# Paired substitutions in a nanobody designed against ribosomal protein L7A

The target was ribosomal protein L7A from Hamiltosporidium.

Target sequence: MKQTLESDIFDIKKLEKEQSDKILNILKDSNSYLTTYNQLMNIYEDIHGKRVSYIFVCQDDIQHTFIFQHLPLFARHYNIKLYKFPKGTQKVIEKICNKKFVNIISIFKDDPITVKIEKIFLL

Starting nanobody, numbered sequentially along the chain: QVQLQESGGGLVQAGGSLRLSCTTSGRTSLINQVSWFRQAPGEEREFVGAINTSGGTTYYADSVKGRFTISRDNAKNTFYLQMNSLKTEDTAVYYCAATFRFYIRNAEDYRYWGQGTQVTVSS

Predicted starting complex, target first:
């Protein structure tokens, strides 16, 4: 039996290096985003909770984690843009956030940085 | 977003066995953990055990380890609590609960609950 159907829905589009660098610079200038999977899920369990526009993950820096198997379906269901950073980016993100083990970044829909990020993908 | 319904409670003699069911509906594909809690009269809800829906990993409170087993059906809509070697102190209302998060053990952190099913263990 072929198991590639589940792996196909877990494929997360990789950011190009230039896109990644621009996003990292935006993140340096703000701390208004979520940095854990449970934080993201907590707001979505609340029917009145805030919503996110983008999710960025460090999938290629981490061996097998169950949280990334779920995210593509979650993002599709809530109409969230989901991308992964190139390999090697997690350490940069941890320095930017001043936190260890940061493997996911979630951007609030109503945050002004959403507009800055949207412009990166329009070019 | 998620509805849960327990069934299978009843009266059983000490040393006996009972299997509870928890049927989930709604946005069941977003559930990442299902947990069982129990509540004796005049007491707070006590964690019994949990199952991770992505990998099937289970964990239990010390008071039930080796006697209780959590499992999931092939259709993935029903979760079971198999209770063996029952003791009178297992008498309680049993609840199932669900979260989009991982490794949540405190009842206060759950938003999605079933109605509960009574288990009575007679000596």
């Amino acid at each position: 039996m072929k198991q590639t159907l589940e792996s196909d829905i877990f494929d997360i589009k990789k950011l190009e290096k230039e896109q990644s660098d621009k996003i990292l610079n935006i993140l340096k200038d703000s701390n208004s985003y979520l940095t854990t999977y449970n934080q993201l899920m907590n707001i979505y369990e609340d029917i009145h909770g805030k919503r996110v526009s983008y999710i960025f993950v460090c999938q290629d820096d981490i061996q097998h984690t169950f949280i990334f198997q779920h995210l593509p379906l979650f993002a599709r269901h809530y109409n969230i843009k989901l991308y992964k950073f190139p390999k090697g980016t997690q350490k940069v993100i941890e320095k930017i956030c001043n936190k260890k083990f940061v493997n996911i970044i979630s951007i609030f829909k109503d945050d002004p940085i959403t507009v800055k990020i949207e412009k990166i993908f329009l070019l | 977003q998620v509805q849960l319904q327990e069934s299978g409670g009843g009266l059983v003699q000490a040393g006996g066995s009972l299997r509870l069911s928890c049927t989930t509906s709604g946005r069941t594909s977003l559930i990442n953990q299902v947990s069982w809690f129990r509540q004796a009269p005049g007491e707070e809800r006590e964690f019994v055990g949990a199952i991770n829906t992505s990998g099937g990993t289970t964990y239990y409170a010390d008071s039930v380890k080796g006697r209780f087993t959590i499992s999931r059906d092939n259709a993935k809509n029903t979760f079971y609590l198999q209770m063996n070697s029952l003791k009178t102190e297992d008498t309680a209302v049993y609840y199932c609960a669900a979260t989009f998060r991982f490794y949540i053990r405190n009842a206060e952190d759950y938003r999605y609950w079933g109605q509960g099913t009574q288990v009575t263990v007679s000596s």

All structures and effects on binding reported here were computed, not measured.

## 1. Candidate L30I/S54N

In the starting binder, the first parent sequence, L30 of CDR1 lay against target H70, F74 and Y78, while S54 of CDR2 grazed target F66 and Q69. The L30I/S54N variant was predicted to lose much of its affinity and was discarded. No reliable binding geometry emerged. The β-branched isoleucine may have fitted the aromatic patch poorly, but its effect could not be separated from that of S54N.

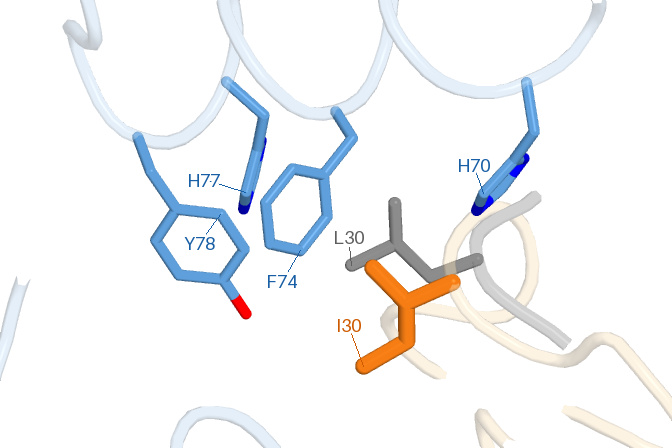
L30I overlaid on the parent pose, with the old side chain gray, the new one orange, and target H70, F74, H77 and Y78 blue. In every panel, a dashed line is a polar contact in that particular model; the text goes by what most predictions agree on, which may be fewer bonds.

## 2. Candidate L30D/G55A

L30D replaced the same leucine, and G55A added a methyl group where CDR2 lightly touched target F66. With these changes, the binder was predicted to be a far looser partner, and the parent sequence was kept. The complex could not be modelled with confidence. Burying a carboxylate against aromatic rings is generally costly, which offered a plausible explanation.

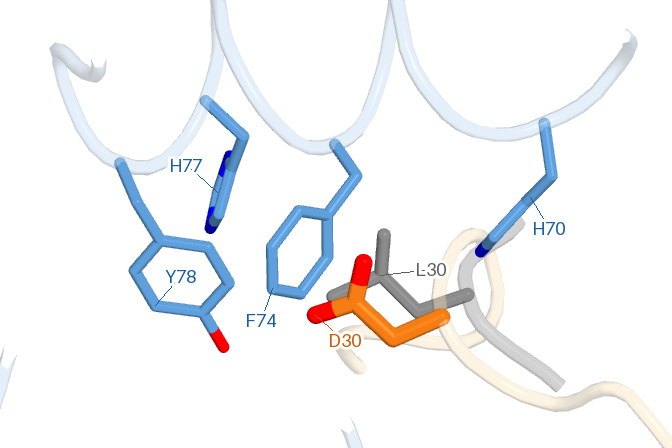
L30D overlaid on the parent pose beside target H70, F74, H77 and Y78.

## 3. Candidate L30D/R101N

L30D was next paired with R101N in CDR3. Binder R101 had contacted target N38, M41 and N42, with a hydrogen bond to N42 and a salt bridge to E45. Computed binding strength shrank sharply, and neither change was kept. No dependable pose was found. Asparagine is short and neutral, so the pair probably disturbed the salt bridge as well as the aromatic patch.

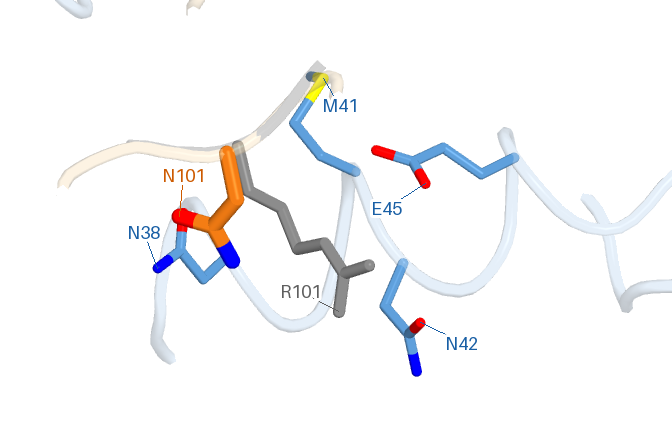
R101N superimposed on the parent pose with target N38, M41, N42 and E45.

## 4. Candidate G55F/R111Y

G55F enlarged the glycine near target F66. R111Y replaced a CDR3 arginine that hydrogen-bonded to target N42, lay against E45 and D46, and formed a salt bridge with E45. The predicted verdict was severe impairment of binding, so the parent sequence stood. The variant's placement was uncertain. Loss of positive charge beside acidic residues, or crowding by the new phenylalanine, could have been responsible.

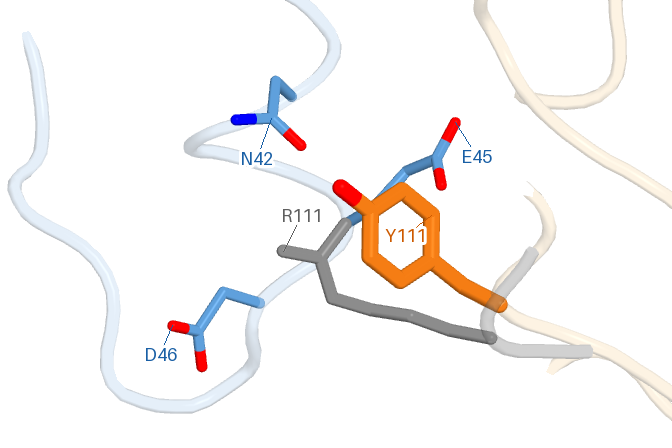
R111Y superimposed on the parent pose near target N42, E45 and D46.

## 5. Candidate L30F/F100L

L30F altered the leucine facing target H70, F74 and Y78. F100L replaced a CDR3 ring that rested on target M41, Y44 and E45. The variant was predicted to gain affinity and became the parent sequence.

Binder F30 now met target L73, F74, H77 and Y78. Binder L100 lost target Y44 but kept M41 and E45, including its backbone hydrogen bond to E45. Elsewhere, binder Q1 lost its hydrogen bonds to target Y44 and Y78, and binder N32 no longer rested on target H70. The broader ring at position 30 probably covered the aromatic surface well enough to outweigh these losses, although neither change was tested alone.

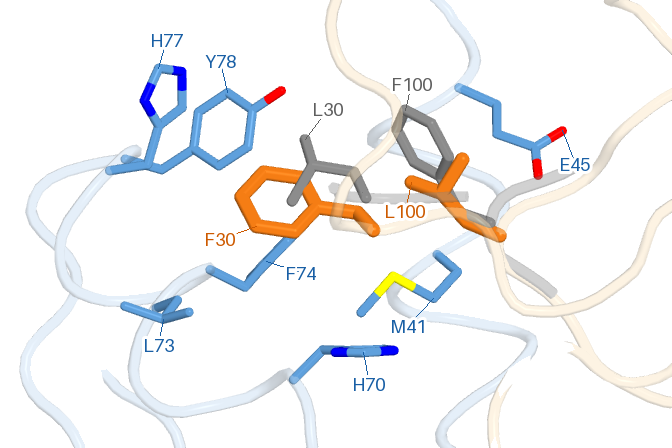
L30F and F100L with target M41, E45, H70, L73, F74, H77 and Y78.

## 6. Candidate I31W/Y112R

Binder I31 in CDR1 had only brushed target H70, whereas binder Y112 in CDR3 leaned on target E45. With I31W and Y112R, the nanobody was expected to be a much looser partner and was set aside. No trustworthy structure was available to explain why. Tryptophan may have been too bulky, or arginine a poor substitute for the tyrosine ring despite the nearby negative charge.

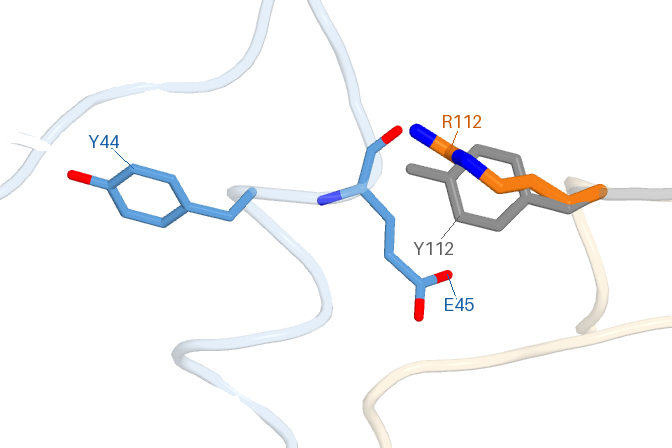
Y112R placed on the parent pose beside target Y44 and E45.

## 7. Candidate R27L/R101K

R27L replaced a CDR1 arginine that lay against target H77 and hydrogen-bonded to it. R101K shortened the cation contacting target N38, M41, N42 and E45. Predicted binding strength grew, and both changes entered the parent sequence.

Binder L27 only skimmed target H77 and Y78. Binder K101 retained contact with target N38, the hydrogen bond to N42 and the salt bridge to E45. Binder R111 lost its hydrogen bonding to target N42 and moved its salt bridge from E45 to D46. Giving each cation its own acidic partner may have helped, but the contacts did not clearly explain the gain.

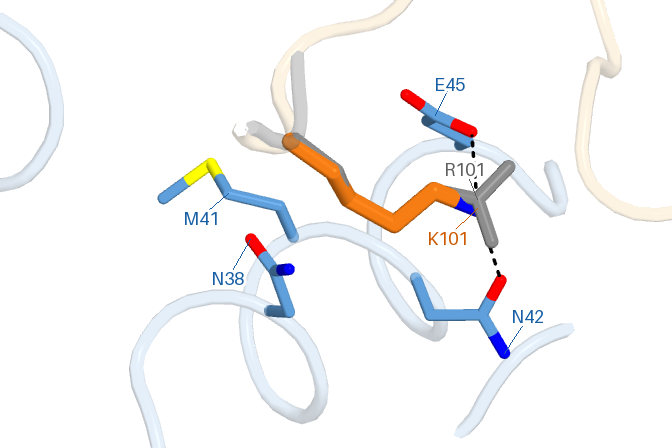
R101K with target N38, M41, N42 and E45.

## 8. Candidate F30L/K101G

F30L restored leucine where the ring touched target L73, F74 and H77, and K101G removed the side chain bonded to target N42 and E45. The computed verdict was a large impairment, and the candidate was dropped. Its contacts could not be assigned reliably. Because leucine had supported a defined interface in the starting binder, loss of the lysine seemed the likelier main cause.

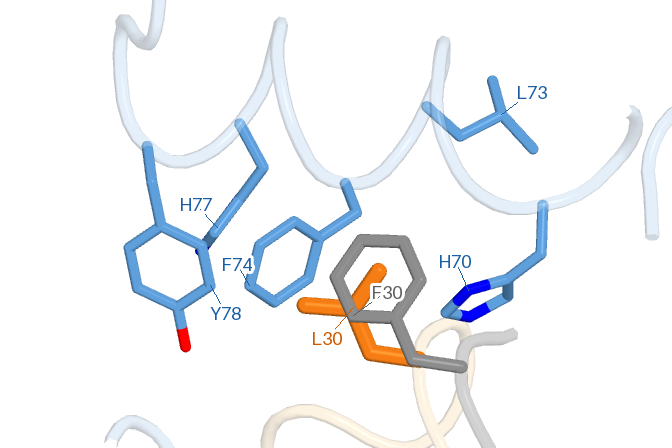
F30L with target H70, L73, F74, H77 and Y78.

## 9. Candidate F30I/F102P

F30I replaced the same CDR1 ring. F102P altered a CDR3 residue that sat against target Y37 and I67 and hydrogen-bonded through its backbone to target N38. The variant was predicted to lose affinity heavily and was not retained. Modelling gave no convincing complex. Both changes removed aromatic packing, and proline, which restricts the backbone and lacks an amide hydrogen, may also have distorted CDR3.

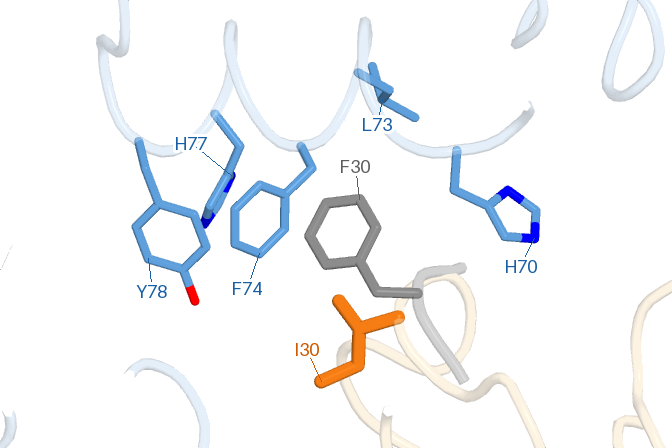
F30I overlaid on the parent pose with target H70, L73, F74, H77 and Y78.

## 10. Candidate D109K/Y112D

In the binder's CDR3, D109 made marginal contact with target E45, and Y112 rested against that same glutamate. Introducing D109K and Y112D gave a predicted looser partner, leaving the parent sequence in place. Binder K109 remained peripheral, D112 made no consistent target contact, and R111 lost its salt bridge to target D46. Exchanging a ring for a carboxylate beside an acidic surface probably contributed.

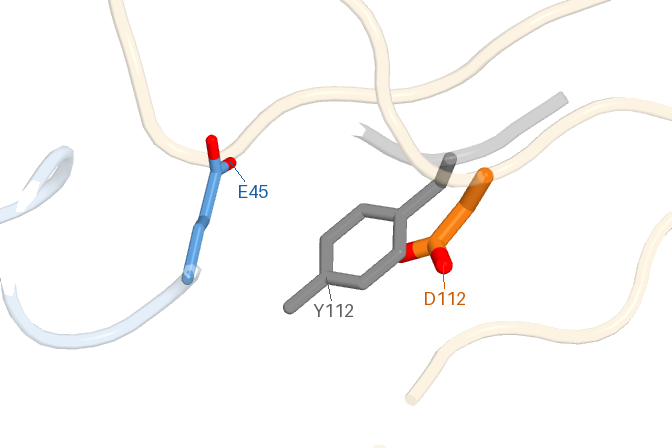
Y112D beside target E45.

## 11. Candidate F30V/F102L

F30V and F102L put aliphatic side chains in place of the rings facing target L73, F74 and H77, and target Y37 and I67, respectively. Modelled binding strength fell steeply, and the pair was rejected. The binding mode was unresolved. Hydrophobicity alone appeared insufficient at one or both positions, perhaps because smaller side chains cover less surface.

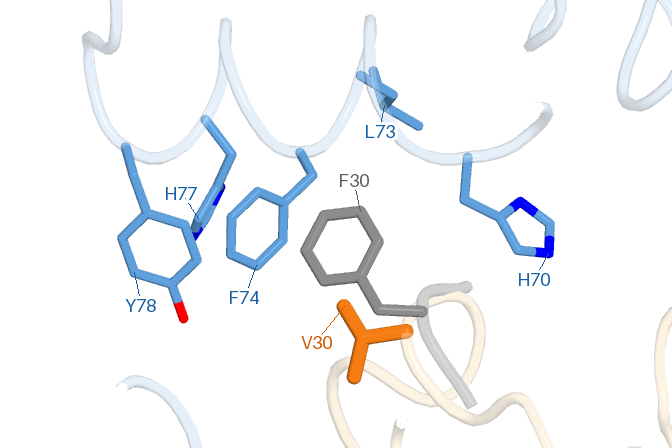
F30V placed on the parent pose near target H70, L73, F74, H77 and Y78.

## 12. Candidate S54T/L100F

S54T added a methyl group to the CDR2 serine that grazed target F66 and Q69. L100F restored the original ring against target M41 and E45. The predicted verdict was improved binding, and this candidate became the parent sequence.

Binder T54 now packed against target F66 and Q69. Binder F100 kept the leucine's partners and backbone hydrogen bond, while framework residue Q1 regained its hydrogen bond to target Y78. Fuller packing by threonine was a plausible source of the gain, though the restored ring may have shared in it.

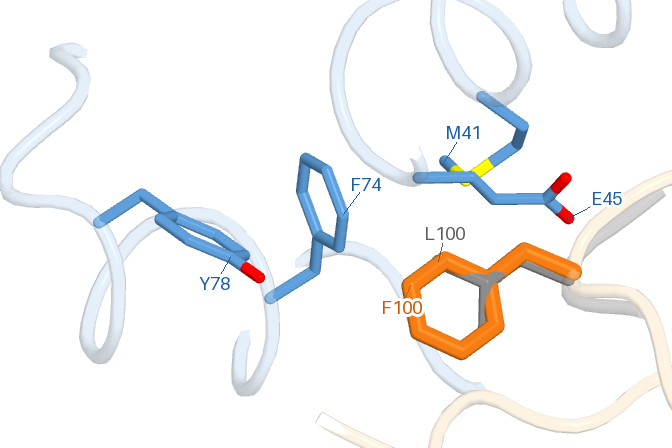
L100F with target M41, E45, F74 and Y78.

## 13. Candidate F30L/D109Y

F30L replaced the ring spanning target L73, F74, H77 and Y78, and D109Y altered the residue at the fringe of target E45. The variant was predicted to lose affinity and was not carried forward. Binder L30 reached only target L73 and F74, Y109 stayed marginal, and binder N32 gained a hydrogen bond to target H70. The lost packing against target H77 and Y78 was the most likely cause.

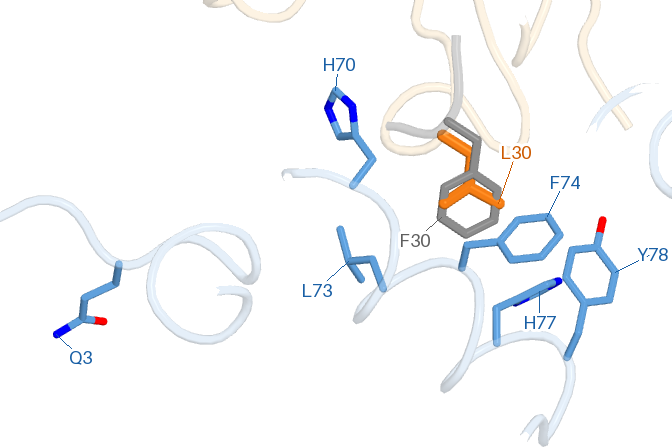
F30L near target H70, L73, F74, H77 and Y78.

## 14. Candidate G26D/F102H

Binder G26 in CDR1 had no persistent target contact, while binder F102 lay on target Y37 and made a backbone hydrogen bond to target N38. With G26D and F102H, the target was expected to find the binder a far looser partner, and the parent sequence was kept. No pose could be trusted. Histidine may have been too polar for this site, or the loss of glycine may have strained CDR1.

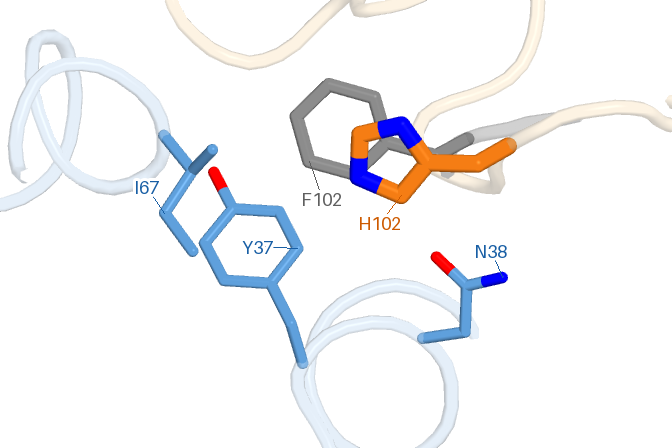
F102H superimposed on the parent pose with target Y37, N38 and I67.

## 15. Candidate T99K/K101T

Together, T99K and K101T swapped two CDR3 residues. Binder T99 had hydrogen-bonded to target E45, and binder K101 had engaged target N38, M41, N42 and E45. Predicted binding strength shrank greatly, and the swap was discarded. The new contacts were uncertain. Since net charge was unchanged, the placement of these side chains appeared to matter.

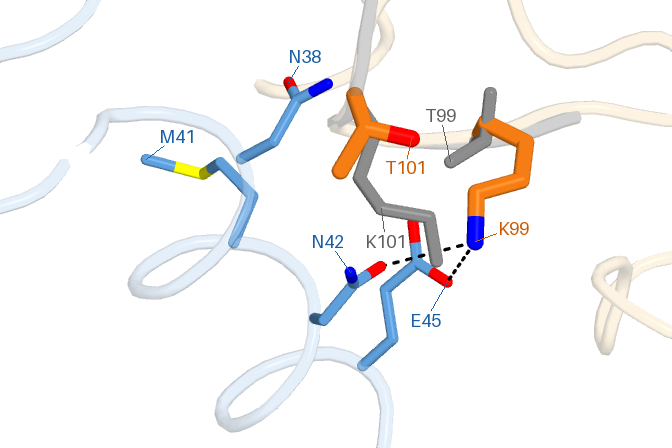
T99K and K101T with target N38, M41, N42 and E45.

## 16. Candidate S29E/K101A

S29E altered a CDR1 residue whose backbone hydrogen-bonded to target H70, and K101A truncated the lysine bonded to target N42 and E45. The computed verdict was severe impairment, and the parent sequence stood. Binder E29 preserved the backbone bond, but A101 touched only target N38. Loss of the lysine's salt bridge, hydrogen bond and packing probably dominated, although a cost from the added glutamate was not excluded.

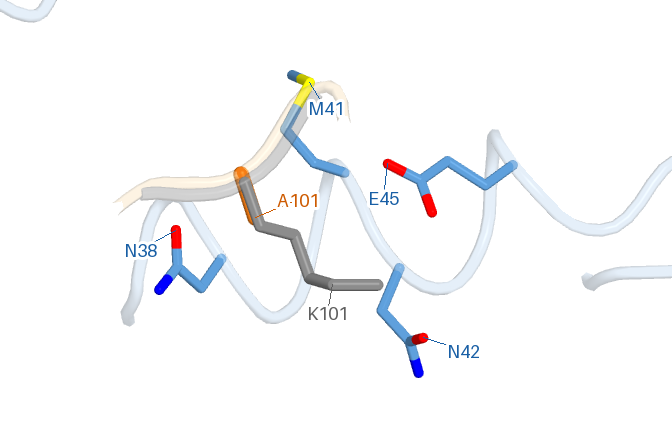
K101A with target N38, M41, N42 and E45.

## Final design and preferences of the target

The best design was candidate 12, which carried R27L, L30F, S54T and R101K. It had a confidently modelled interface and was predicted to bind far better than the starting nanobody.

Final sequence: QVQLQESGGGLVQAGGSLRLSCTTSGLTSFINQVSWFRQAPGEEREFVGAINTTGGTTYYADSVKGRFTISRDNAKNTFYLQMNSLKTEDTAVYYCAATFKFYIRNAEDYRYWGQGTQVTVSS

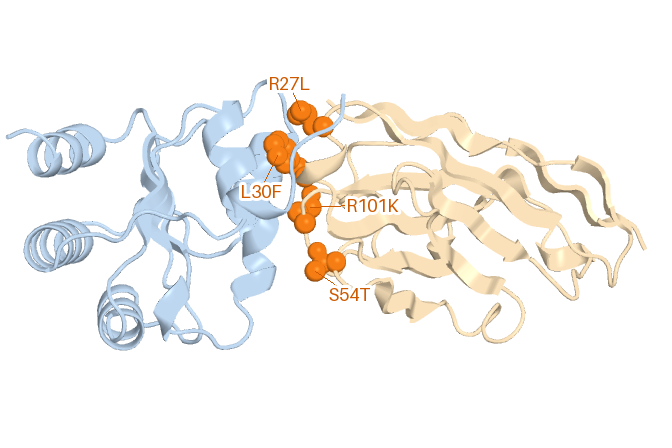
The final complex, with the target pale blue, the binder pale orange, and side chains that differ from the start shown as orange spheres.

Because all changes came in pairs, preferences at single positions remained inferences. The predictions favored phenylalanine at binder position 30, spread across target L73, F74, H77 and Y78, and at position 102, against target Y37. At position 101 they favored a long cation that reached target N42 and E45, with lysine in the best design. Position 100 accepted leucine or phenylalanine against target M41 and E45, and threonine at 54 suited target F66 and Q69. Binder T99, R111 and Y112 supplied a hydroxyl, a positive charge and a ring around the acidic target pair E45 and D46.

The predictions disfavored candidates with β-branched or acidic residues at binder position 30, uncharged residues at 101, or proline, leucine or histidine at 102, as well as those that replaced T99, R111 or Y112.